The binder covers a largely helical face of an AlpA family transcriptional regulator from Pelomonas saccharophila, where leucines and a methionine lie among polar and charged side chains.

Target: METLLSAQEVAALLKVSLRKFEQMVKDGKAPPHIRLGRLRRWPVEEVNEWMDERLREGAGAPHVGEEEN

Starting nanobody: QVQLVESGGGLVQAGGSLRLSCAASRRIIGFYNMAWFRQAPGKEREFVAKIDADDGSTTYGDSVKGRFTISRDNAEYLVYLQMDSLKPEDTAVYYCAAGLNIRSLEREPNVLYWGQGTQVTVSS

The predicted pose of the binder on its target:
Amino acid sequence: METLLSAQEVAALLKVSLRKFEQMVKDGKAPPHIRLGRLRRWPVEEVNEWMDERLREGAGAPHVGEEEN
Amino acid sequence: QVQLVESGGGLVQAGGSLRLSCAASRRIIGFYNMAWFRQAPGKEREFVAKIDADDGSTTYGDSVKGRFTISRDNAEYLVYLQMDSLKPEDTAVYYCAAGLNIRSLEREPNVLYWGQGTQVTVSS
């Protein structure tokens, strides 16, 4: 079984606005999606894997205020 | 796949307490709203408690309000149900659940991941 999410559902899960999520998609900075006809759908496991990867990249530390600039 | 595993169930006398735990197989569970449901013999599964992944706000079913407390671990990998002042009618299989939308998480069709359940038996 594979639950398919809408853009709005993924945005809600990631705690960003739909507008922000759409920009992430355009920038190539969002979970992968598939097309079902004209609809875009995000398999929930792909979103989960993407979140796992982001957590690993974040490796326990805040970045911006501590690391540079 | 996300797997949820409950523990802490068992036999307890009326008036007693138990603490249930729900562990997730993946750290991403921290992004999900979490809930507890229960199913007594011969009854439909019913909502018990939920906790918002964003602000930690909690909601309880009327029959458990004031007696049960849902909480989430600092690491956001564990969810608890503290059950105090237990009554025989609290006897049920308790299920951990995860979902996307906190407002709809009180309803089974909106649950994405279910645990296998843990038995709680409250004797007189």

Residues are numbered sequentially along each chain, not by an antibody scheme. Every structure and binding effect described here is computed, not measured. The starting nanobody is our first working design.

## Variant 1: R27→W and I28→L

In the binder's CDR1, R27 rests on target L55, and I28 on target N48, M51 and D52. With R27→W and I28→L, predicted binding is impaired. No reliable pose emerges, so the contacts offer no explanation.

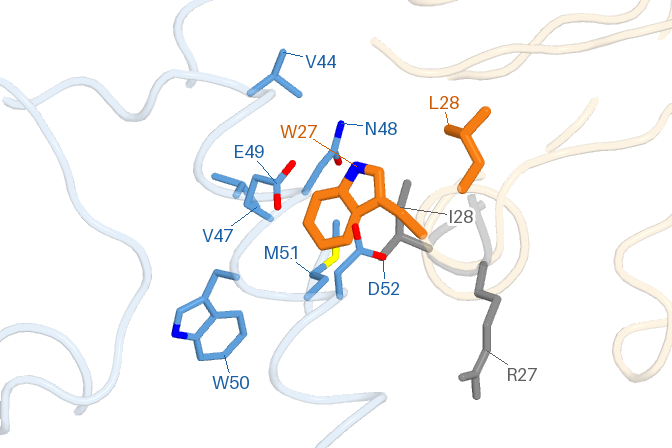
R27→W and I28→L laid onto the earlier pose near target N48, M51 and D52, with old side chains gray, new ones orange and target residues blue. Each close-up shows one of several predicted models, with close polar atoms joined by dashes; only those that persist from model to model count as bonds in the text.

## Variant 2: R27→F and Y32→F

Binder R27 lies against target L55, while Y32, also in CDR1, touches target L13 and hydrogen-bonds to N48. When you put in R27→F and Y32→F, predicted affinity falls. The pose is uncertain. Phenylalanine lacks tyrosine's hydroxyl, which may matter beside N48.

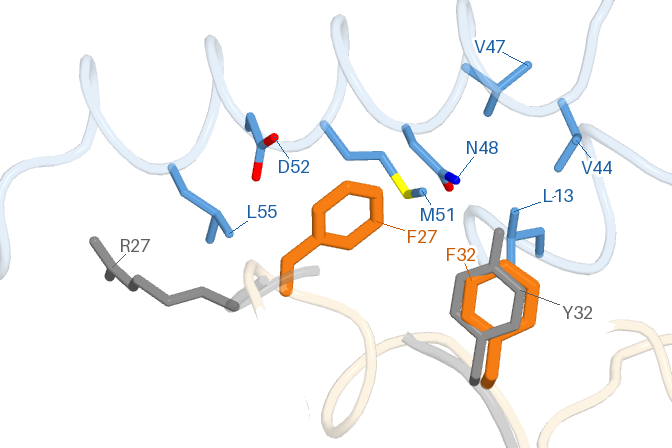
R27→F and Y32→F laid onto the earlier pose near target L13, N48 and L55.

## Variant 3: Y32→E and L100→F

Binder Y32 and CDR3 residue L100 share target L13, and L100 also reaches L5. Under Y32→E and L100→F, computed affinity goes down. The binder cannot be placed reliably. Either a charge or a bulkier side chain might sit poorly against these leucines.

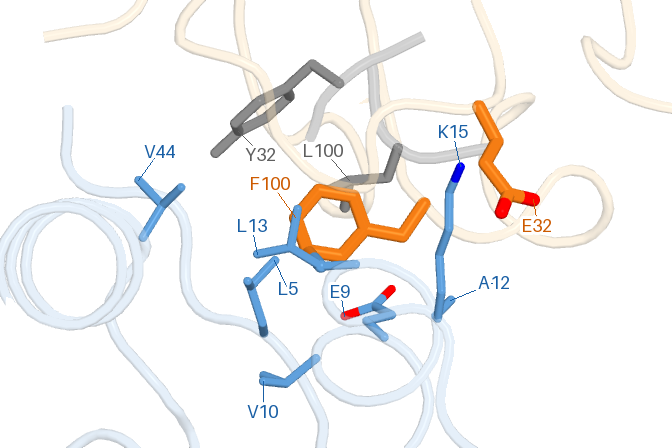
Y32→E and L100→F near target L5, E9 and L13.

## Variant 4: F31→Q

In CDR1, F31 contacts target L13, M51 and L55, and its backbone hydrogen-bonds to K15. For F31→Q, the prediction is no real departure from the working design. Glutamine keeps M51 and the backbone bond, while binder L100 trades target L5 for E9 and R27 leaves L55. The ring appears dispensable, but the change is not kept.

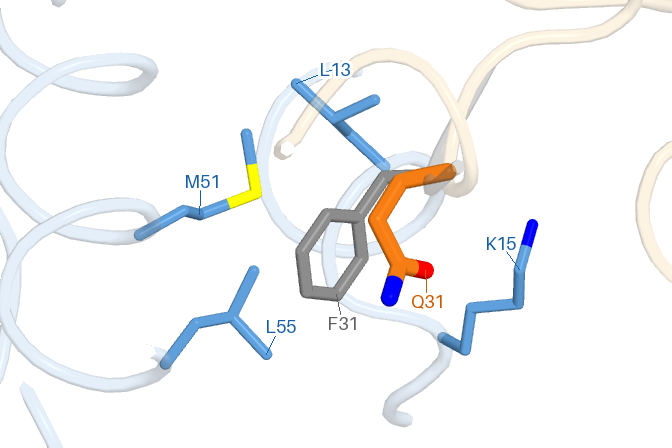
F31→Q near target L13, K15, M51 and L55.

## Variant 5: G30→I and D54→N

Binder G30 in CDR1 has no lasting contact, and D54 in CDR2 lies against target K15. The variant with G30→I and D54→N is predicted to bind more tightly than the working design.

I30 covers target L55, while N54 only grazes K15. Binder R27 gains a salt bridge to target D52, though it also nears the like-charged R56. Added hydrophobic contact is a plausible reason, but neither change is isolated. Both are carried forward.

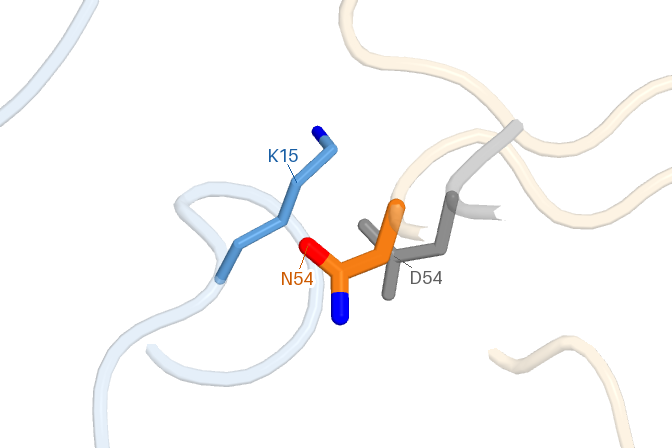
D54→N beside target K15.

## Variant 6: I28→M and F31→M

Binder I28 contacts target N48, M51 and D52, and F31 spans L13, M51 and L55. With I28→M and F31→M, modelled binding is enhanced.

The pose shifts. M28 makes no steady contact, and M31 lies on target L13 and M51. Binder R27 moves onto N48 and M51, away from R56, while R26 loses its salt bridge to E49 and takes up L55. Relief of charge repulsion may contribute. Both changes are kept.

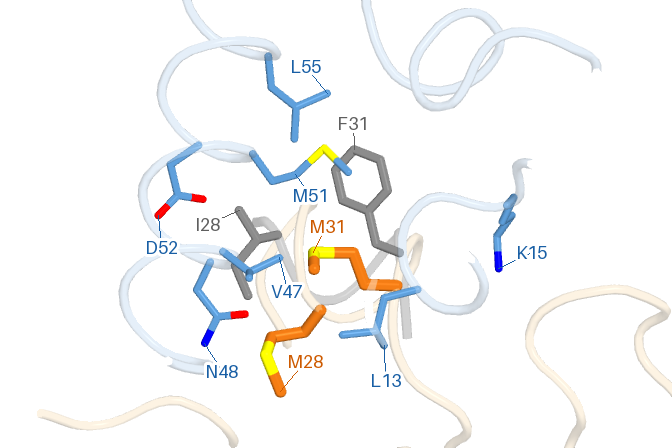
I28→M and F31→M near target L13, N48, M51 and L55.

## Variant 7: R26→T and Y32→A

In CDR1, R26 now rests on target L55, and Y32 contacts L13 and hydrogen-bonds to N48. When you introduce R26→T and Y32→A, predicted affinity falls sharply. No dependable pose is found. Shortening both side chains probably leaves target surface uncovered.

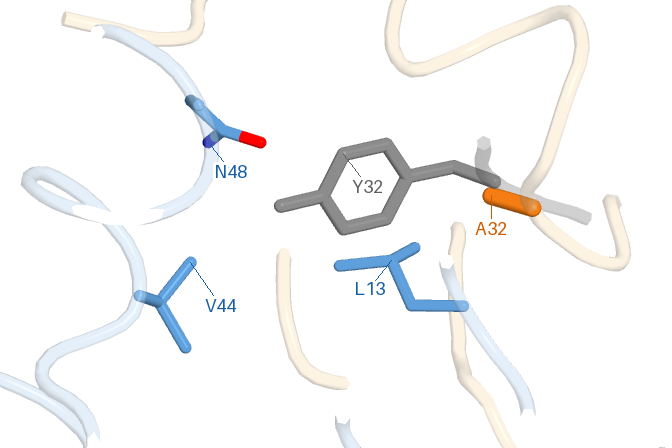
Y32→A near target L13, V44 and N48.

## Variant 8: R27→A and Y113→W

Binder R27 touches target N48 and M51 and forms a salt bridge with D52. Y113 in CDR3 hydrogen-bonds to target E45 and N48. Under R27→A and Y113→W, computed affinity goes down.

A27 keeps the same neighbours, but a backbone hydrogen bond replaces the salt bridge. W113 rests on target V44 without either of tyrosine's bonds. The new packing apparently fails to repay the lost polar interactions.

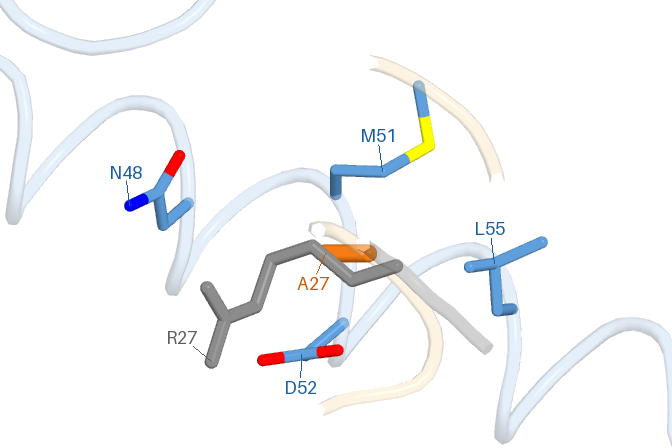
R27→A near target N48, M51 and D52.

## Variant 9: R26→K and R27→M

Binder R26 covers target L55, and R27 pairs with D52. For R26→K and R27→M, the prediction is a steep decline from the working design. The pose is unresolved, though methionine cannot form a salt bridge, which may be part of the cost.

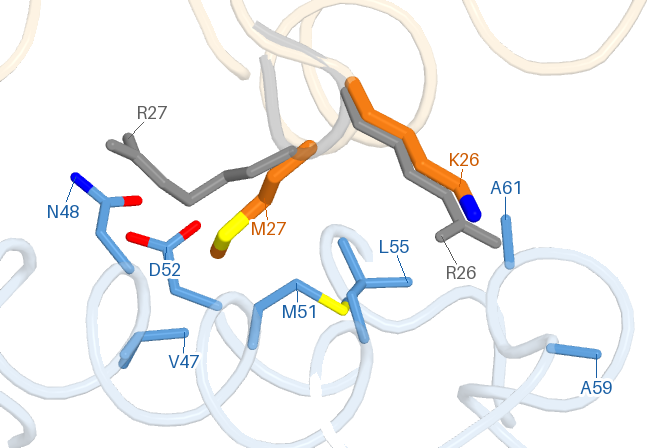
R26→K and R27→M laid onto the earlier pose near target D52 and L55.

## Variant 10: A53→S and N54→D

In CDR2, A53 only brushes target K15, while N54 now hydrogen-bonds to it. The variant with A53→S and N54→D is expected to bind about as well as the working design. S53 gains a hydrogen bond to K15, and D54 forms a salt bridge with it. Charge pairs can yield little because both partners must shed water. The working design stands.

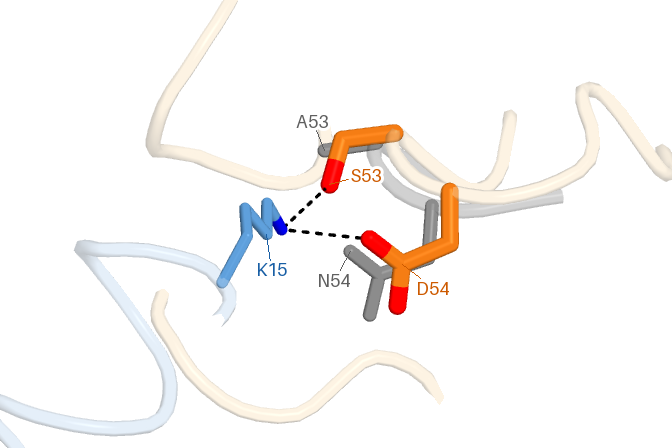
A53→S and N54→D beside target K15.

## Variant 11: M31→Y and N54→D

Binder M31 sits on target L13 and M51, and N54 bonds to K15. With M31→Y and N54→D, predicted binding is severely impaired.

Y31 leaves L13 for L14 and L55, keeping M51 and making a backbone bond to K15. D54 touches K15 without a salt bridge, and binder L100 loses target E9. Since N54→D was tolerated alongside serine, suspicion falls on the bulky tyrosine, without proof.

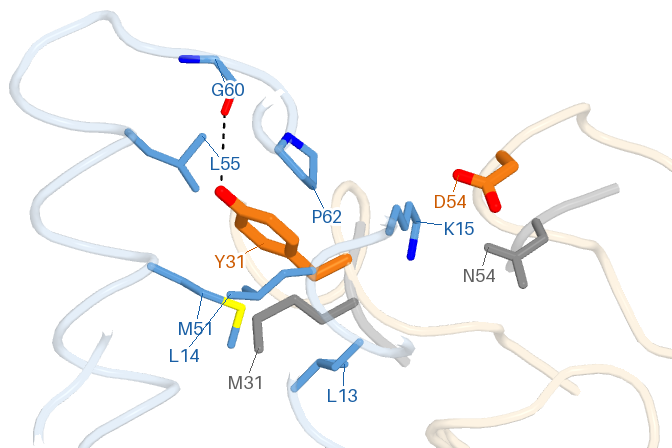
M31→Y and N54→D near target L14, K15, M51 and L55.

## Variant 12: Y32→F and L100→F

Binder Y32 contacts target L13 and bonds to N48, while L100 lies on E9 and L13. When you put in Y32→F and L100→F, modelled affinity drops steeply. No trustworthy pose results. The missing hydroxyl or crowding around L13 could be responsible.

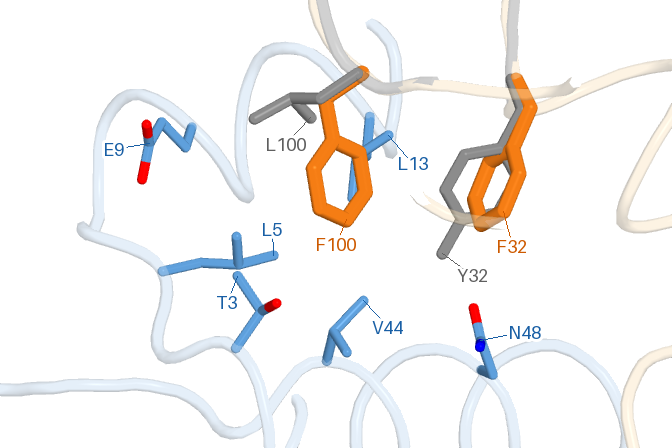
Y32→F and L100→F laid onto the earlier pose near target E9, L13 and N48.

## Variant 13: A53→S and R103→K

Binder A53 grazes target K15, and R103 in CDR3 has no stable contact. Under A53→S and R103→K, predicted affinity goes up.

S53 hydrogen-bonds to K15, while K103 makes no steady contact in this model. The serine offers the visible explanation, but it brought no net gain when paired with D54, so credit remains uncertain. Both changes are carried forward.

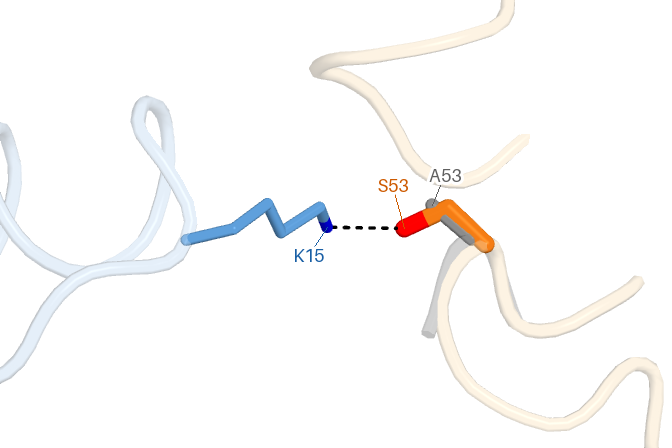
A53→S beside target K15.

## Variant 14: R27→N and L100→K

Binder R27 pairs with target D52, and L100 contacts E9 and L13. For R27→N and L100→K, the forecast is a large decline from the working design. The binder's placement is uncertain. Asparagine gives up the charge that complements D52, and lysine may suit L13 poorly despite the nearby E9.

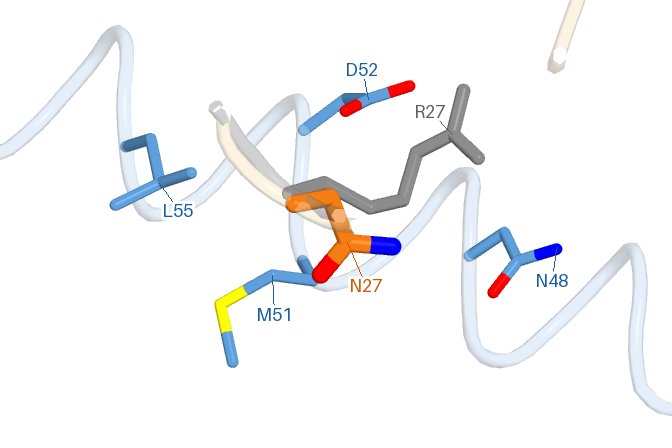
R27→N near target N48, M51 and D52.

## Variant 15: N101→P

N101 in the binder's CDR3 has no lasting target contact. The N101→P variant is predicted to bind more tightly than the working design.

P101 settles on target A12 and L13. Its neighbours also engage, L100 with target L5 and I102 with Q8 and E9. Proline restricts the backbone, so it may hold the loop in a useful shape while adding nonpolar contact. This single change earns the credit and is kept.

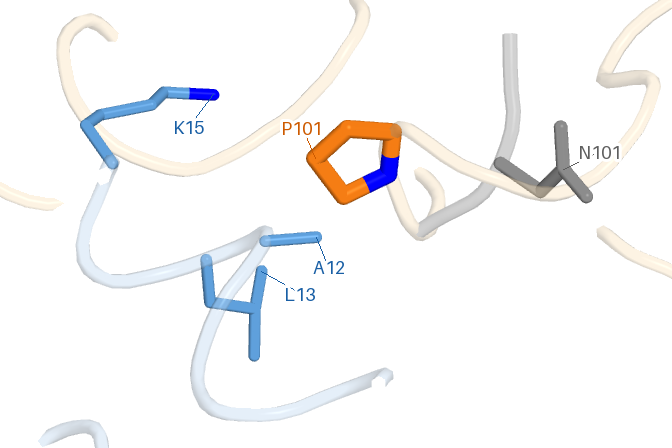
N101→P near target A12, L13 and K15, with the old binder laid onto the new pose.

## Variant 16: M31→F and N54→D

Binder M31 contacts target L13 and M51, and both its backbone and N54 hydrogen-bond to K15. With M31→F and N54→D, computed binding is impaired.

F31 additionally reaches L14 and L55, and D54 forms a salt bridge with K15. However, binder Y32 shifts its packing from target N48 to M51, and I102 replaces P101 on A12. The ring may disturb its neighbours, although D54 could share the blame.

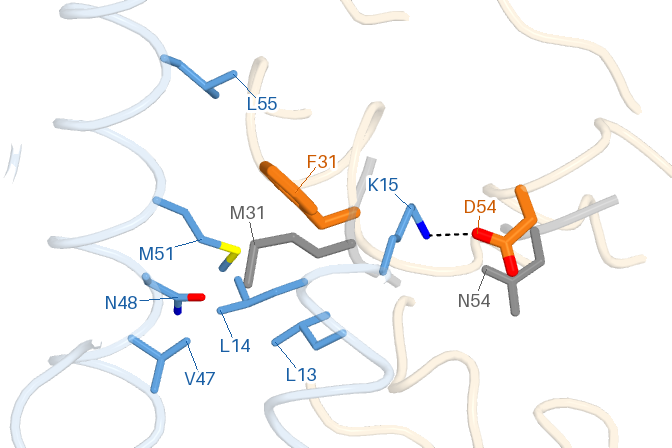
M31→F and N54→D near target L13, K15, M51 and L55.

## What this target wants

Variant 15 is the best design overall and is predicted to bind far better than the start, with a confidently modelled interface. It carries I28→M, G30→I, F31→M, A53→S, D54→N, N101→P and R103→K.

Final nanobody: QVQLVESGGGLVQAGGSLRLSCAASRRMIIMYNMAWFRQAPGKEREFVAKIDSNDGSTTYGDSVKGRFTISRDNAEYLVYLQMDSLKPEDTAVYYCAAGLPIKSLEREPNVLYWGQGTQVTVSS

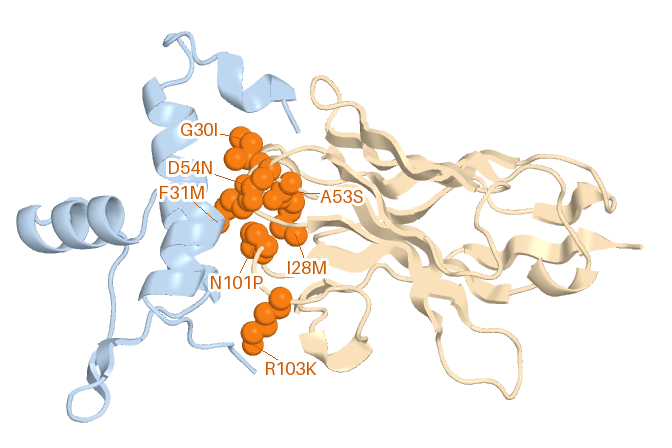
The final complex, with the target pale blue, the binder pale orange and side chains that differ from the start as orange spheres.

The predictions favor nonpolar cover of moderate size: binder I30 on target L55, M31 on L13 and M51, L100 on L5 and L13, and P101 on A12 and L13. Around this core they favor polar partners. Binder Y32 and Y113 hydrogen-bond to target N48, the small, neutral S53 and N54 meet K15, and R27 pairs with D52. In the final model, K103 also pairs with E9.

They disfavor replacing binder R26, R27, Y32, L100 or Y113, and putting an aromatic ring back at position 31 together with D54. Those lessons all come from paired changes, many without a reliable pose, so the cost at any one position remains an inference.